Scientist: The site on FliT, a Shewanella flagellar chaperone for FliD, is a mostly helical surface where greasy side chains lie among polar and acidic ones. How does a nanobody cover the first kind while satisfying the second? Here is the pair, each numbered sequentially rather than by an antibody scheme.

Target: MDTNLETTNAKIEDLLNQIEQTAAENDDSDKLVLLLLDSIRERQISIDSMINDAVDDTFAPSLSKQLKLTESFSRRASQIMSHRQNLLNLKRTHQRQVKVYQNIDANR

Starting nanobody: QVQLQESGGGLVQPGGSLRLSCAASGDISNSRILGWYRQSPGKQRELVATINNNGGTKHVYSVKGRFTISRENAKNAWYLQMNSLKPEDTGVYYCHALFRDGSQSWGQGTQVTVSS

This is the structural model for those sequences.
């Protein structure tokens, strides 16, 4: 059992739950999304470790669990980012006469 | 999204051999892990074998010594050589890929039937 991976999974689940319950216009939502993106990157490192280091008799159930979580986390994160991008586009439409640098970093 | 297609399944007698192939619509050299899974009637899909980006392989205990996973990045393909087949190996076999960006792909499955 990889305790670092399980801790990261729980953190991502909690962050997703909080972001899904917080209005995207709220300043706390921006901070939560940055934490989510960092935690997803940390998770990828832990997945690489599991793939490279796990012993044969624990590998199959661990991999199966992580593939299901990866699908769930990816779907939920995509929904969050899509919603936030839609809100950003509405703001840009109202402020388009001011030419601003495109700076949508986390979604590109 | 990279699409996967299995081939090489069929009906074979116990003790026989089959070679499954998975063809990917895109570059597999950027994978975290490539795999084969199987689903027997009434059971959940289970891992059979994996091969990582460094060529390291893992096989589940029930197939060790009989099955061999391999990959051919230049053809965007990976394979499962199945020898000494048993009736217990009967099922639908799926290929799977997890890529470095976290995206995943599954094939639609190919039937392997081991019967007298």
């Amino acid at each position: 059992m990889d305790t670092n991976l399980e801790t990261t999974n729980a953190k991502i689940e909690d962050l997703l739950n909080q972001i899904e319950q917080t209005a995207a216009e709220n300043d706390d939502s921006d901070k939560l999304v940055l934490l989510l993106l960092d935690s997803i990157r940390e998770r990828q490192i832990s997945i690489d470790s599991m793939i490279n280091d796990a012993v044969d008799d624990t590998f199959a159930p661990s991999l199966s669990k992580q593939l299901k979580l990866t699908e769930s986390f990816s779907r939920r994160a995509s929904q969050i980012m899509s919603h936030r991008q839609n809100l950003l586009n509405l703001k840009r439409t109202h402020q388009r006469q001011v030419k601003v640098y495109q700076n949508i970093d986390a979604n590109r | 999204q990279v699409q996967l297609q299995e081939s090489g399944g069929g009906l074979v007698q116990p003790g026989g051999s089959l070679r499954l192939s998975c063809a990917a619509s895109g570059d597999i050299s950027n994978s975290r892990i490539l795999g084969w899974y199987r689903q027997s009637p009434g059971k959940q899909r289970e891992l059979v074998a994996t091969i990582n980006n460094n060529g390291g392989t893992k096989h589940v205990y029930s197939v060790k010594g009989r099955f061999t996973i391999s990959r051919e990045n230049a053809k965007n393909a990976w394979y499962l050589q199945m020898n000494s087949l048993k009736p217990e190996d009967t099922g639908v076999y799926y290929c799977h890929a997890l890529f470095r960006d976290g995206s995943q792909s599954w094939g639609q499955g190919t039937q392997v039937t081991v019967s007298s």

Colleague: Every structure and binding effect here is a computer prediction, not a measurement. At the start, the binder's Arg32 meets the target's Gln44 and Asp48. Binder residues Ile33, Leu47, Thr50 and Lys58 gather around the target's Phe59, while His96, Leu98 and Gln104 of CDR3 rest against its Leu67. Each trial is compared with the baseline, the best design so far.

Scientist: What does Q104K do in CDR3?

Colleague: It is expected to hurt badly. The binder's Gln104 lies against the target's Leu67 and hydrogen bonds to its backbone. Lysine trades that neutral amide for a charge, and the variant has no reliable placement on the target.

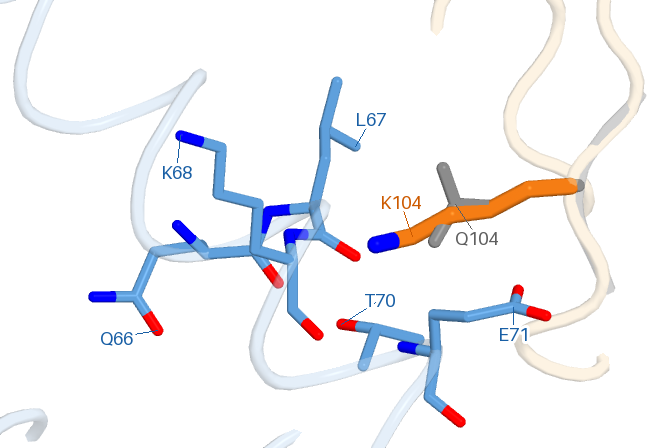
Q104K on the earlier pose near target Leu67, Thr70 and Glu71, with the old side chain gray, the new one orange and target residues blue. These views use one predicted model apiece and draw its polar contacts as dashes; the text follows the consensus of the predictions, so the two can differ.

Scientist: And N52H, in CDR2?

Colleague: That is expected to hurt a great deal. The binder's Asn52 only grazes the target's Ile51 and Asn52, yet with histidine the binding mode becomes uncertain. The ring may not fit, though such faint contacts explain little.

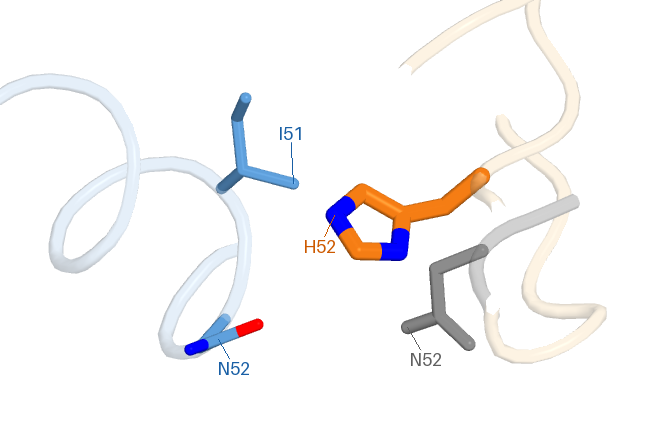
N52H beside target Ile51 and Asn52.

Scientist: What about Q104M?

Colleague: Methionine is expected to hurt severely, and no dependable complex emerges. It has roughly glutamine's reach but cannot donate a hydrogen bond to the target's Leu67 backbone, which suggests that length alone is insufficient.

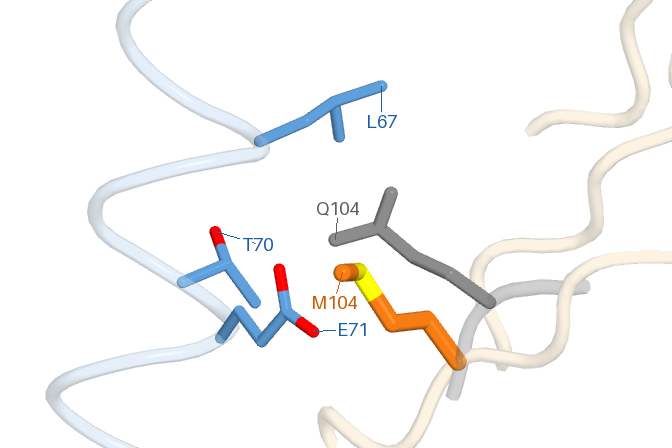
Q104M with target Leu67, Thr70 and Glu71.

Scientist: How does I33Y fare in CDR1?

Colleague: It is expected to hurt greatly. The binder's Ile33 nestles against the target's Ile51 and Phe59, whereas the tyrosine variant finds no convincing position. A large ring may crowd that space.

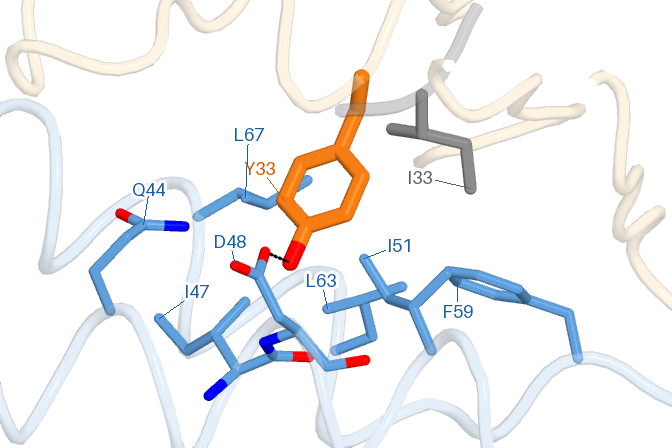
I33Y among target residues including Ile51, Phe59 and Leu63.

Scientist: What happens with G102D, in CDR3?

Colleague: Expect it to hurt badly. The binder's Gly102 just brushes the target's Gln44, Thr70 and Ser74. Aspartate leaves the docking unresolved, perhaps because its charge would be partly buried without a partner.

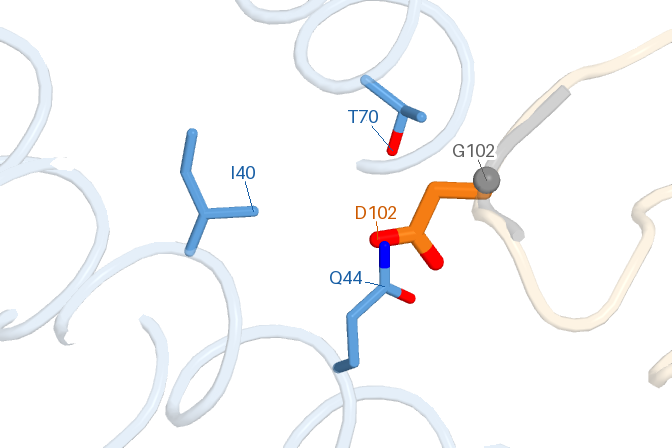
G102D on the earlier pose, near target Ile40, Gln44 and Thr70.

Scientist: And T50I, in CDR2?

Colleague: This is expected to help, and it becomes the baseline. The binder's Thr50 touches the target's Phe59; Ile50 instead reaches its Ile51 and Leu63. Isoleucine keeps threonine's branching but replaces the hydroxyl with hydrocarbon, which plausibly suits this greasy patch.

Neighbors adjust too. The binder's Lys58 gains contact with the target's Ile51, and its Val60 and Tyr61 backbone engage the target's Asp57. The price is the binder's Arg32 hydrogen bond to Gln44, its Ile33 packing on Ile51 and its Lys64 salt bridge to Asp56.

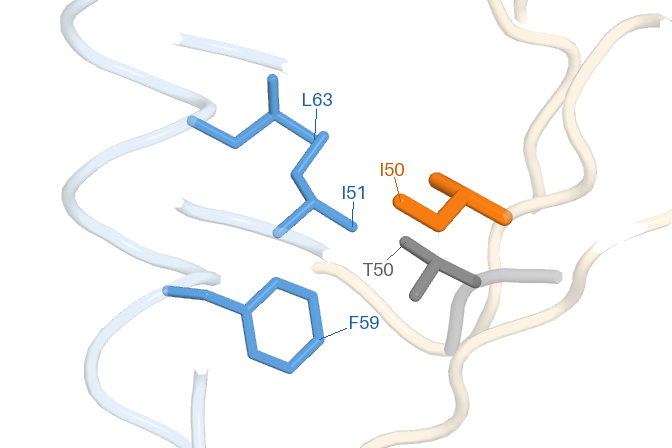
T50I with target Ile51, Phe59 and Leu63.

Scientist: With Ile50 in place, what does Q104S do?

Colleague: It is expected to hurt heavily, with no trustworthy arrangement of the pair. Serine can hydrogen bond, but is probably too short to reproduce glutamine's packing and backbone bond at the target's Leu67.

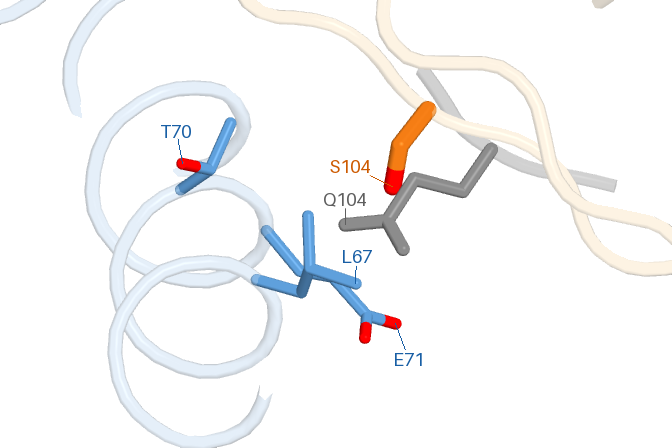
Q104S near target Leu67, Thr70 and Glu71.

Scientist: How about L34Q, in CDR1?

Colleague: This substitution is expected to hurt greatly. The binder's Leu34 has no consistent contact with the target, so the interface doesn't explain why the complex becomes uncertain. This position usually faces a nanobody's core, where a polar amide could unsettle the loop.

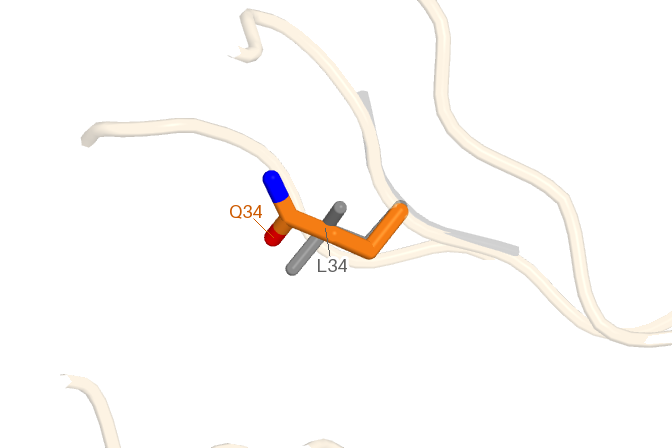
L34Q on the earlier pose, with no target residue close enough to draw.

Scientist: What comes of G102H?

Colleague: It is expected to hurt. Where glycine skims the target's Thr70 and Ser74, histidine leans on its Gln44. The binder's Ile33 regains the target's Ile51, but Ile50 loses that contact and Val60 leaves the target's Asp57. The ring seems to gain its contact at a cost elsewhere.

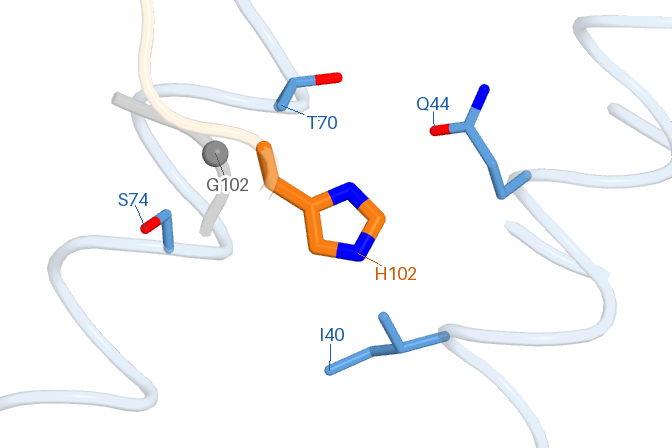
G102H with target Ile40, Gln44, Thr70 and Ser74.

Scientist: And R32Y, in CDR1?

Colleague: Tyrosine is expected to hurt. The binder's Arg32 lies along the target's Gln44 and forms a salt bridge with Asp48. Tyr32 rests on both and hydrogen bonds to the Gln44 backbone, but offers the acid no polar bond, a likely cost. The binder's Leu98 also leaves the target's Leu67.

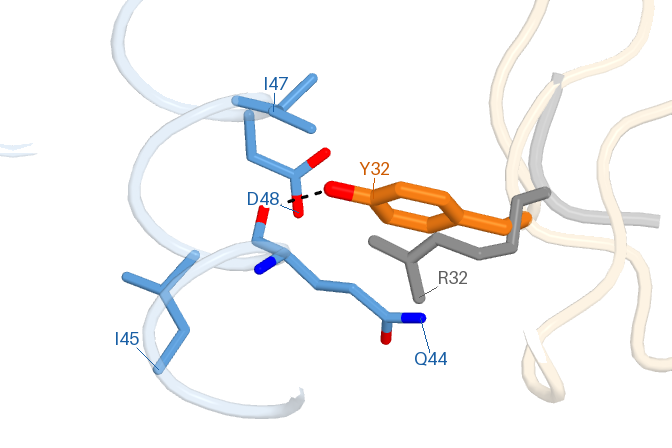
R32Y with target Gln44, Ile47 and Asp48.

Scientist: What does I33P do?

Colleague: It is expected to hurt severely. In this baseline the binder's Ile33 only grazes the target's Ile51 and Leu63, and proline does settle against Ile51. Other contacts reshuffle: the binder's Tyr37 and Leu47 reach the target's Leu67 and Leu63, while its Arg32 packs on Asp48 instead of Gln44, Val60 loses Asp57 and Leu98 loses Leu67. Proline's constrained backbone may distort CDR1.

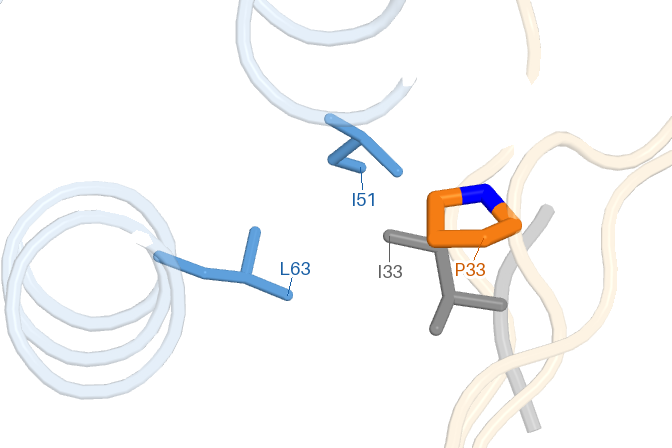
I33P beside target Ile51 and Leu63.

Scientist: How does G102L fare?

Colleague: Leucine is expected to help, so it joins Ile50 in the baseline. Glycine leaves this spot nearly empty, whereas the binder's Leu102 packs against the target's Gln44 and Thr70, although its Leu98 slips off the target's Leu67. A flexible nonpolar side chain seems to fill the space without the polar demands of aspartate or histidine.

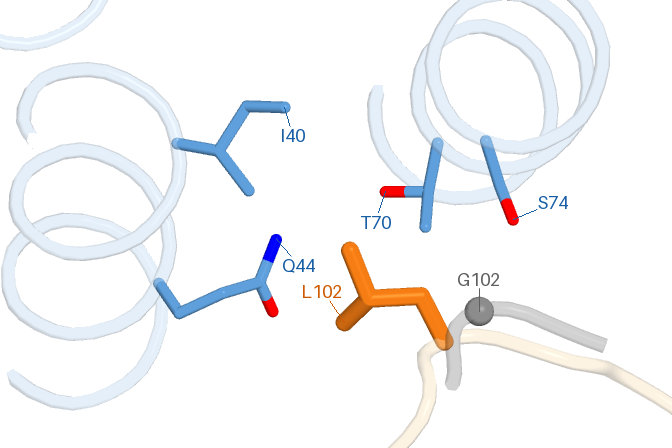
G102L with target Ile40, Gln44, Thr70 and Ser74.

Scientist: And Q104V on that baseline?

Colleague: It is expected to hurt badly. Valine touches the target's Thr70 and Glu71 but gives up glutamine's packing and hydrogen bond at Leu67. The binder's Tyr37 picks up Leu67, apparently without compensating.

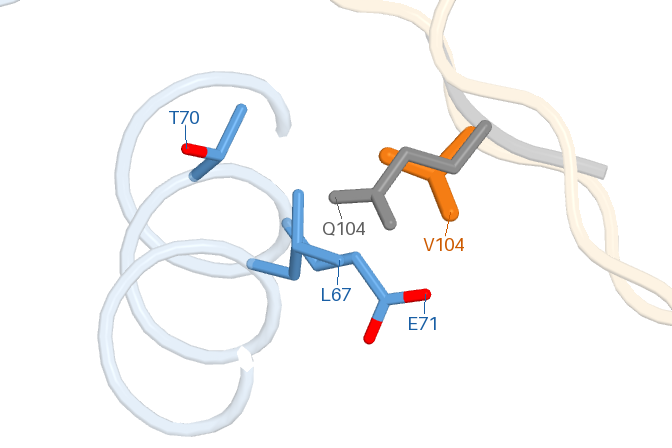
Q104V with target Leu67, Thr70 and Glu71.

Scientist: What about I50H?

Colleague: Histidine is expected to hurt greatly, and the model cannot settle on a binding mode. The binder's Ile50 sits against the target's Ile51 and Leu63, where a polar ring would probably find poor partners for its nitrogens.

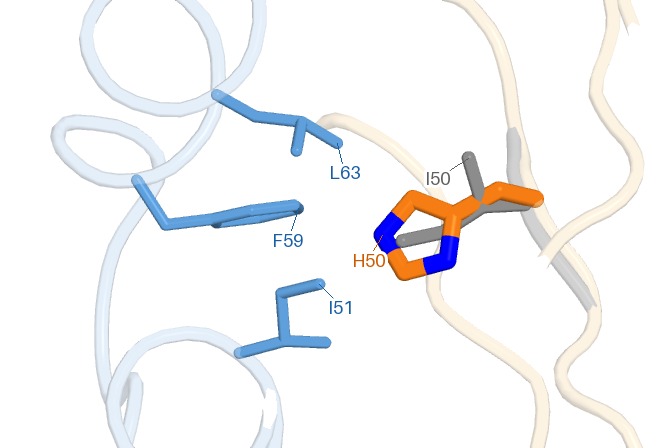
I50H on the earlier pose, near target Ile51, Phe59 and Leu63.

Scientist: What does R32H do?

Colleague: It is expected to help, and is carried forward with Ile50 and Leu102. Arginine's salt bridge gives way to a hydrogen bond with the target's Asp48. The binder's His32 also bonds to the Gln44 backbone and packs against Gln44 and Ile47. Unlike tyrosine, it keeps a polar link to the acid, which may explain the difference, though the baselines differ too.

Elsewhere, the binder's Leu98 recovers the target's Leu67, its Arg100 backbone bonds to Gln44, and its Leu102 shifts from Gln44 to Ile40.

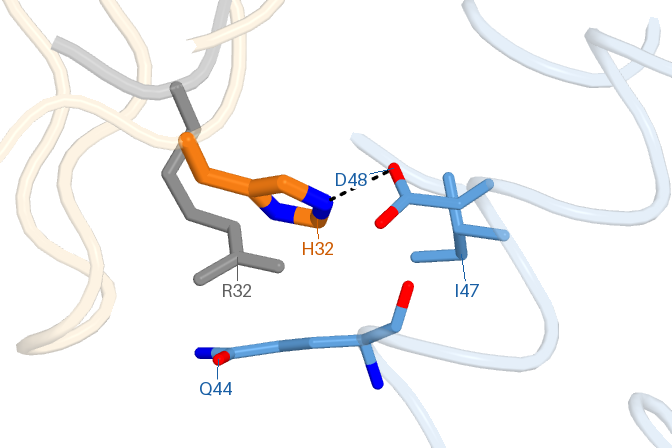
R32H with target Gln44, Ile47 and Asp48.

Scientist: And K58V, in CDR2?

Colleague: That is expected to hurt. The binder's Lys58 lies across the target's Ile51 and Phe59 and hydrogen bonds to the backbone of Ile51 and Ala54. Valine keeps the packing and adds Leu63, but cannot make those bonds. The nanobody shifts, gaining contacts through Ile33, Ile50 and Asn52 and losing some through Leu47, Val60 and His96. Lysine's amine may hold it in register.

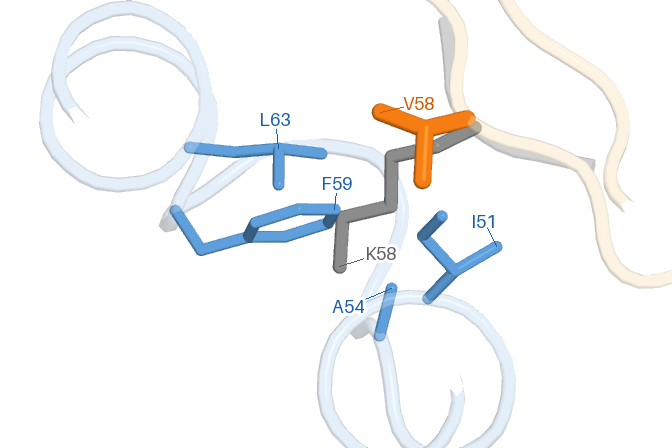
K58V with the old binder laid onto the new pose, near target Ile51, Ala54, Phe59 and Leu63.

Scientist: How about R100S, in CDR3?

Colleague: It is expected to make little difference, so the baseline keeps Arg100. That residue bonds to the target's Gln44 through its backbone, while serine only brushes Gln44. Neither the bond nor the long side chain appears essential.

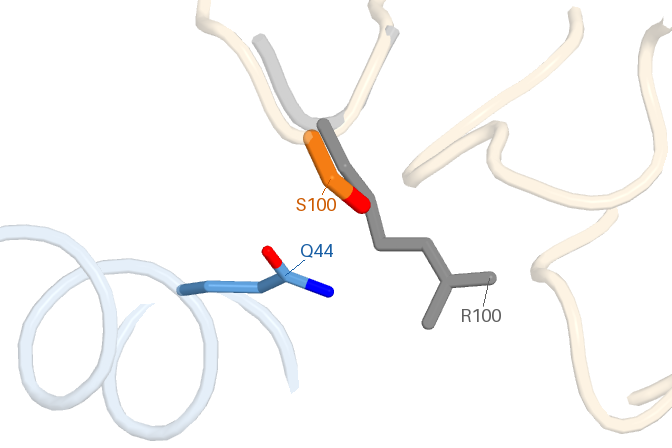
R100S beside target Gln44.

Scientist: What happens with L102V?

Colleague: Valine is expected to hurt. The binder's Leu102 now spans the target's Ile40, Thr70, Phe73 and Ser74. Val102 retains only Ser74, adding a hydrogen bond from its own backbone. It is nonpolar, but seemingly too short to cover the patch.

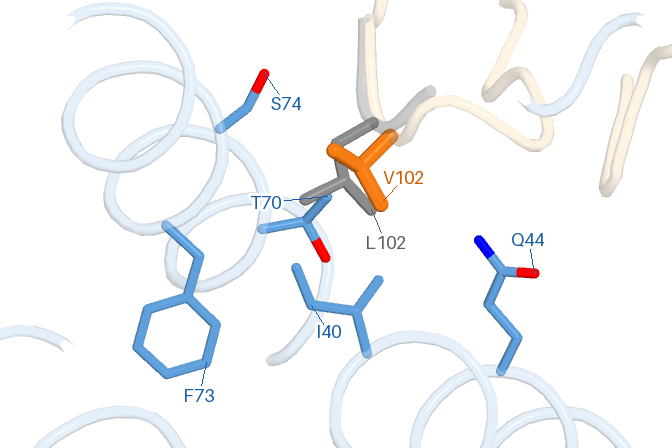
L102V with target Ile40, Gln44, Thr70, Phe73 and Ser74.

Scientist: And Q104H?

Colleague: It is expected to hurt badly. Histidine abandons the target's Leu67 to pack against and hydrogen bond with Glu71, while the binder's Arg100 gains packing on Gln44. A bond to a different partner apparently cannot replace glutamine's hold on Leu67.

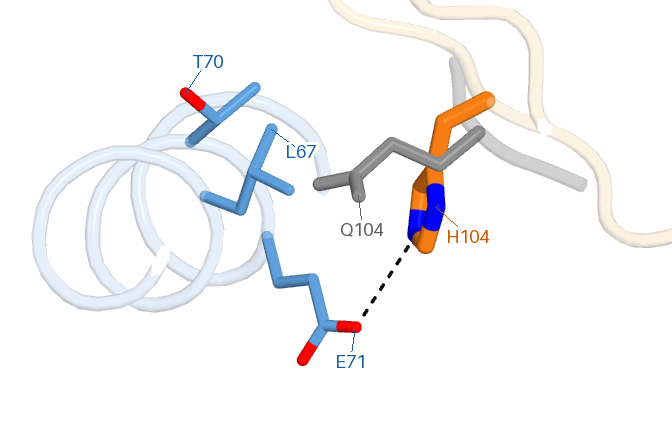
Q104H with target Leu67, Thr70 and Glu71.

Scientist: Which design comes out best overall?

Colleague: The one carrying R32H+T50I+G102L. It is predicted to bind far better than the start, with a confidently modelled interface.

Final nanobody: QVQLQESGGGLVQPGGSLRLSCAASGDISNSHILGWYRQSPGKQRELVAIINNNGGTKHVYSVKGRFTISRENAKNAWYLQMNSLKPEDTGVYYCHALFRDLSQSWGQGTQVTVSS

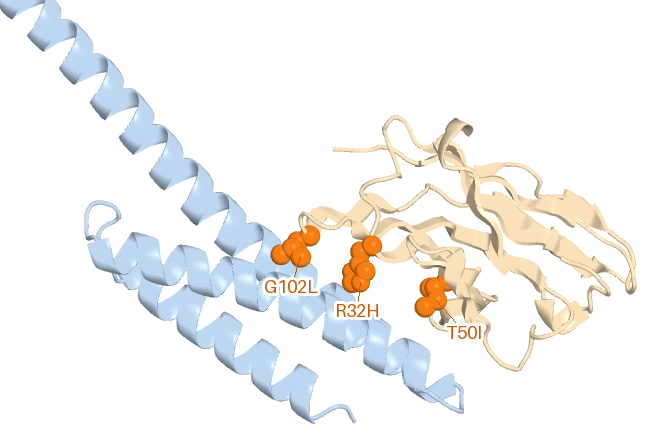
The whole final complex, with the target pale blue, the binder pale orange and the side chains that differ from the start as orange spheres.

Scientist: So what does this target want from a binder?

Colleague: The predictions favor well-fitted aliphatic side chains on the greasy patches: binder Ile50 against the target's Ile51, Phe59 and Leu63, and binder Leu102 across its Ile40, Thr70, Phe73 and Ser74. The binder's Leu47 adds cover at the target's Phe59 and Ala60, as His96 and Leu98 do at Leu67.

They also favor side chains that both pack and hydrogen bond to the target's backbone: binder His32 at Gln44, with a further bond to Asp48; binder Lys58 at Ile51 and Ala54; and binder Gln104 at Leu67, where every replacement tried is expected to hurt badly. The binder's Val60 and Tyr61 secure the edge at the target's Asp57, while position 100 accepts serine.

On the binder, the predictions argue against histidine at 50 or 52, aspartate, histidine or a short valine at 102, tyrosine at 32, and trading the hydrogen bonds of 58 or 104 for nonpolar contact. They also favor leaving Ile33 and Leu34 alone, even though these residues make little contact with the target.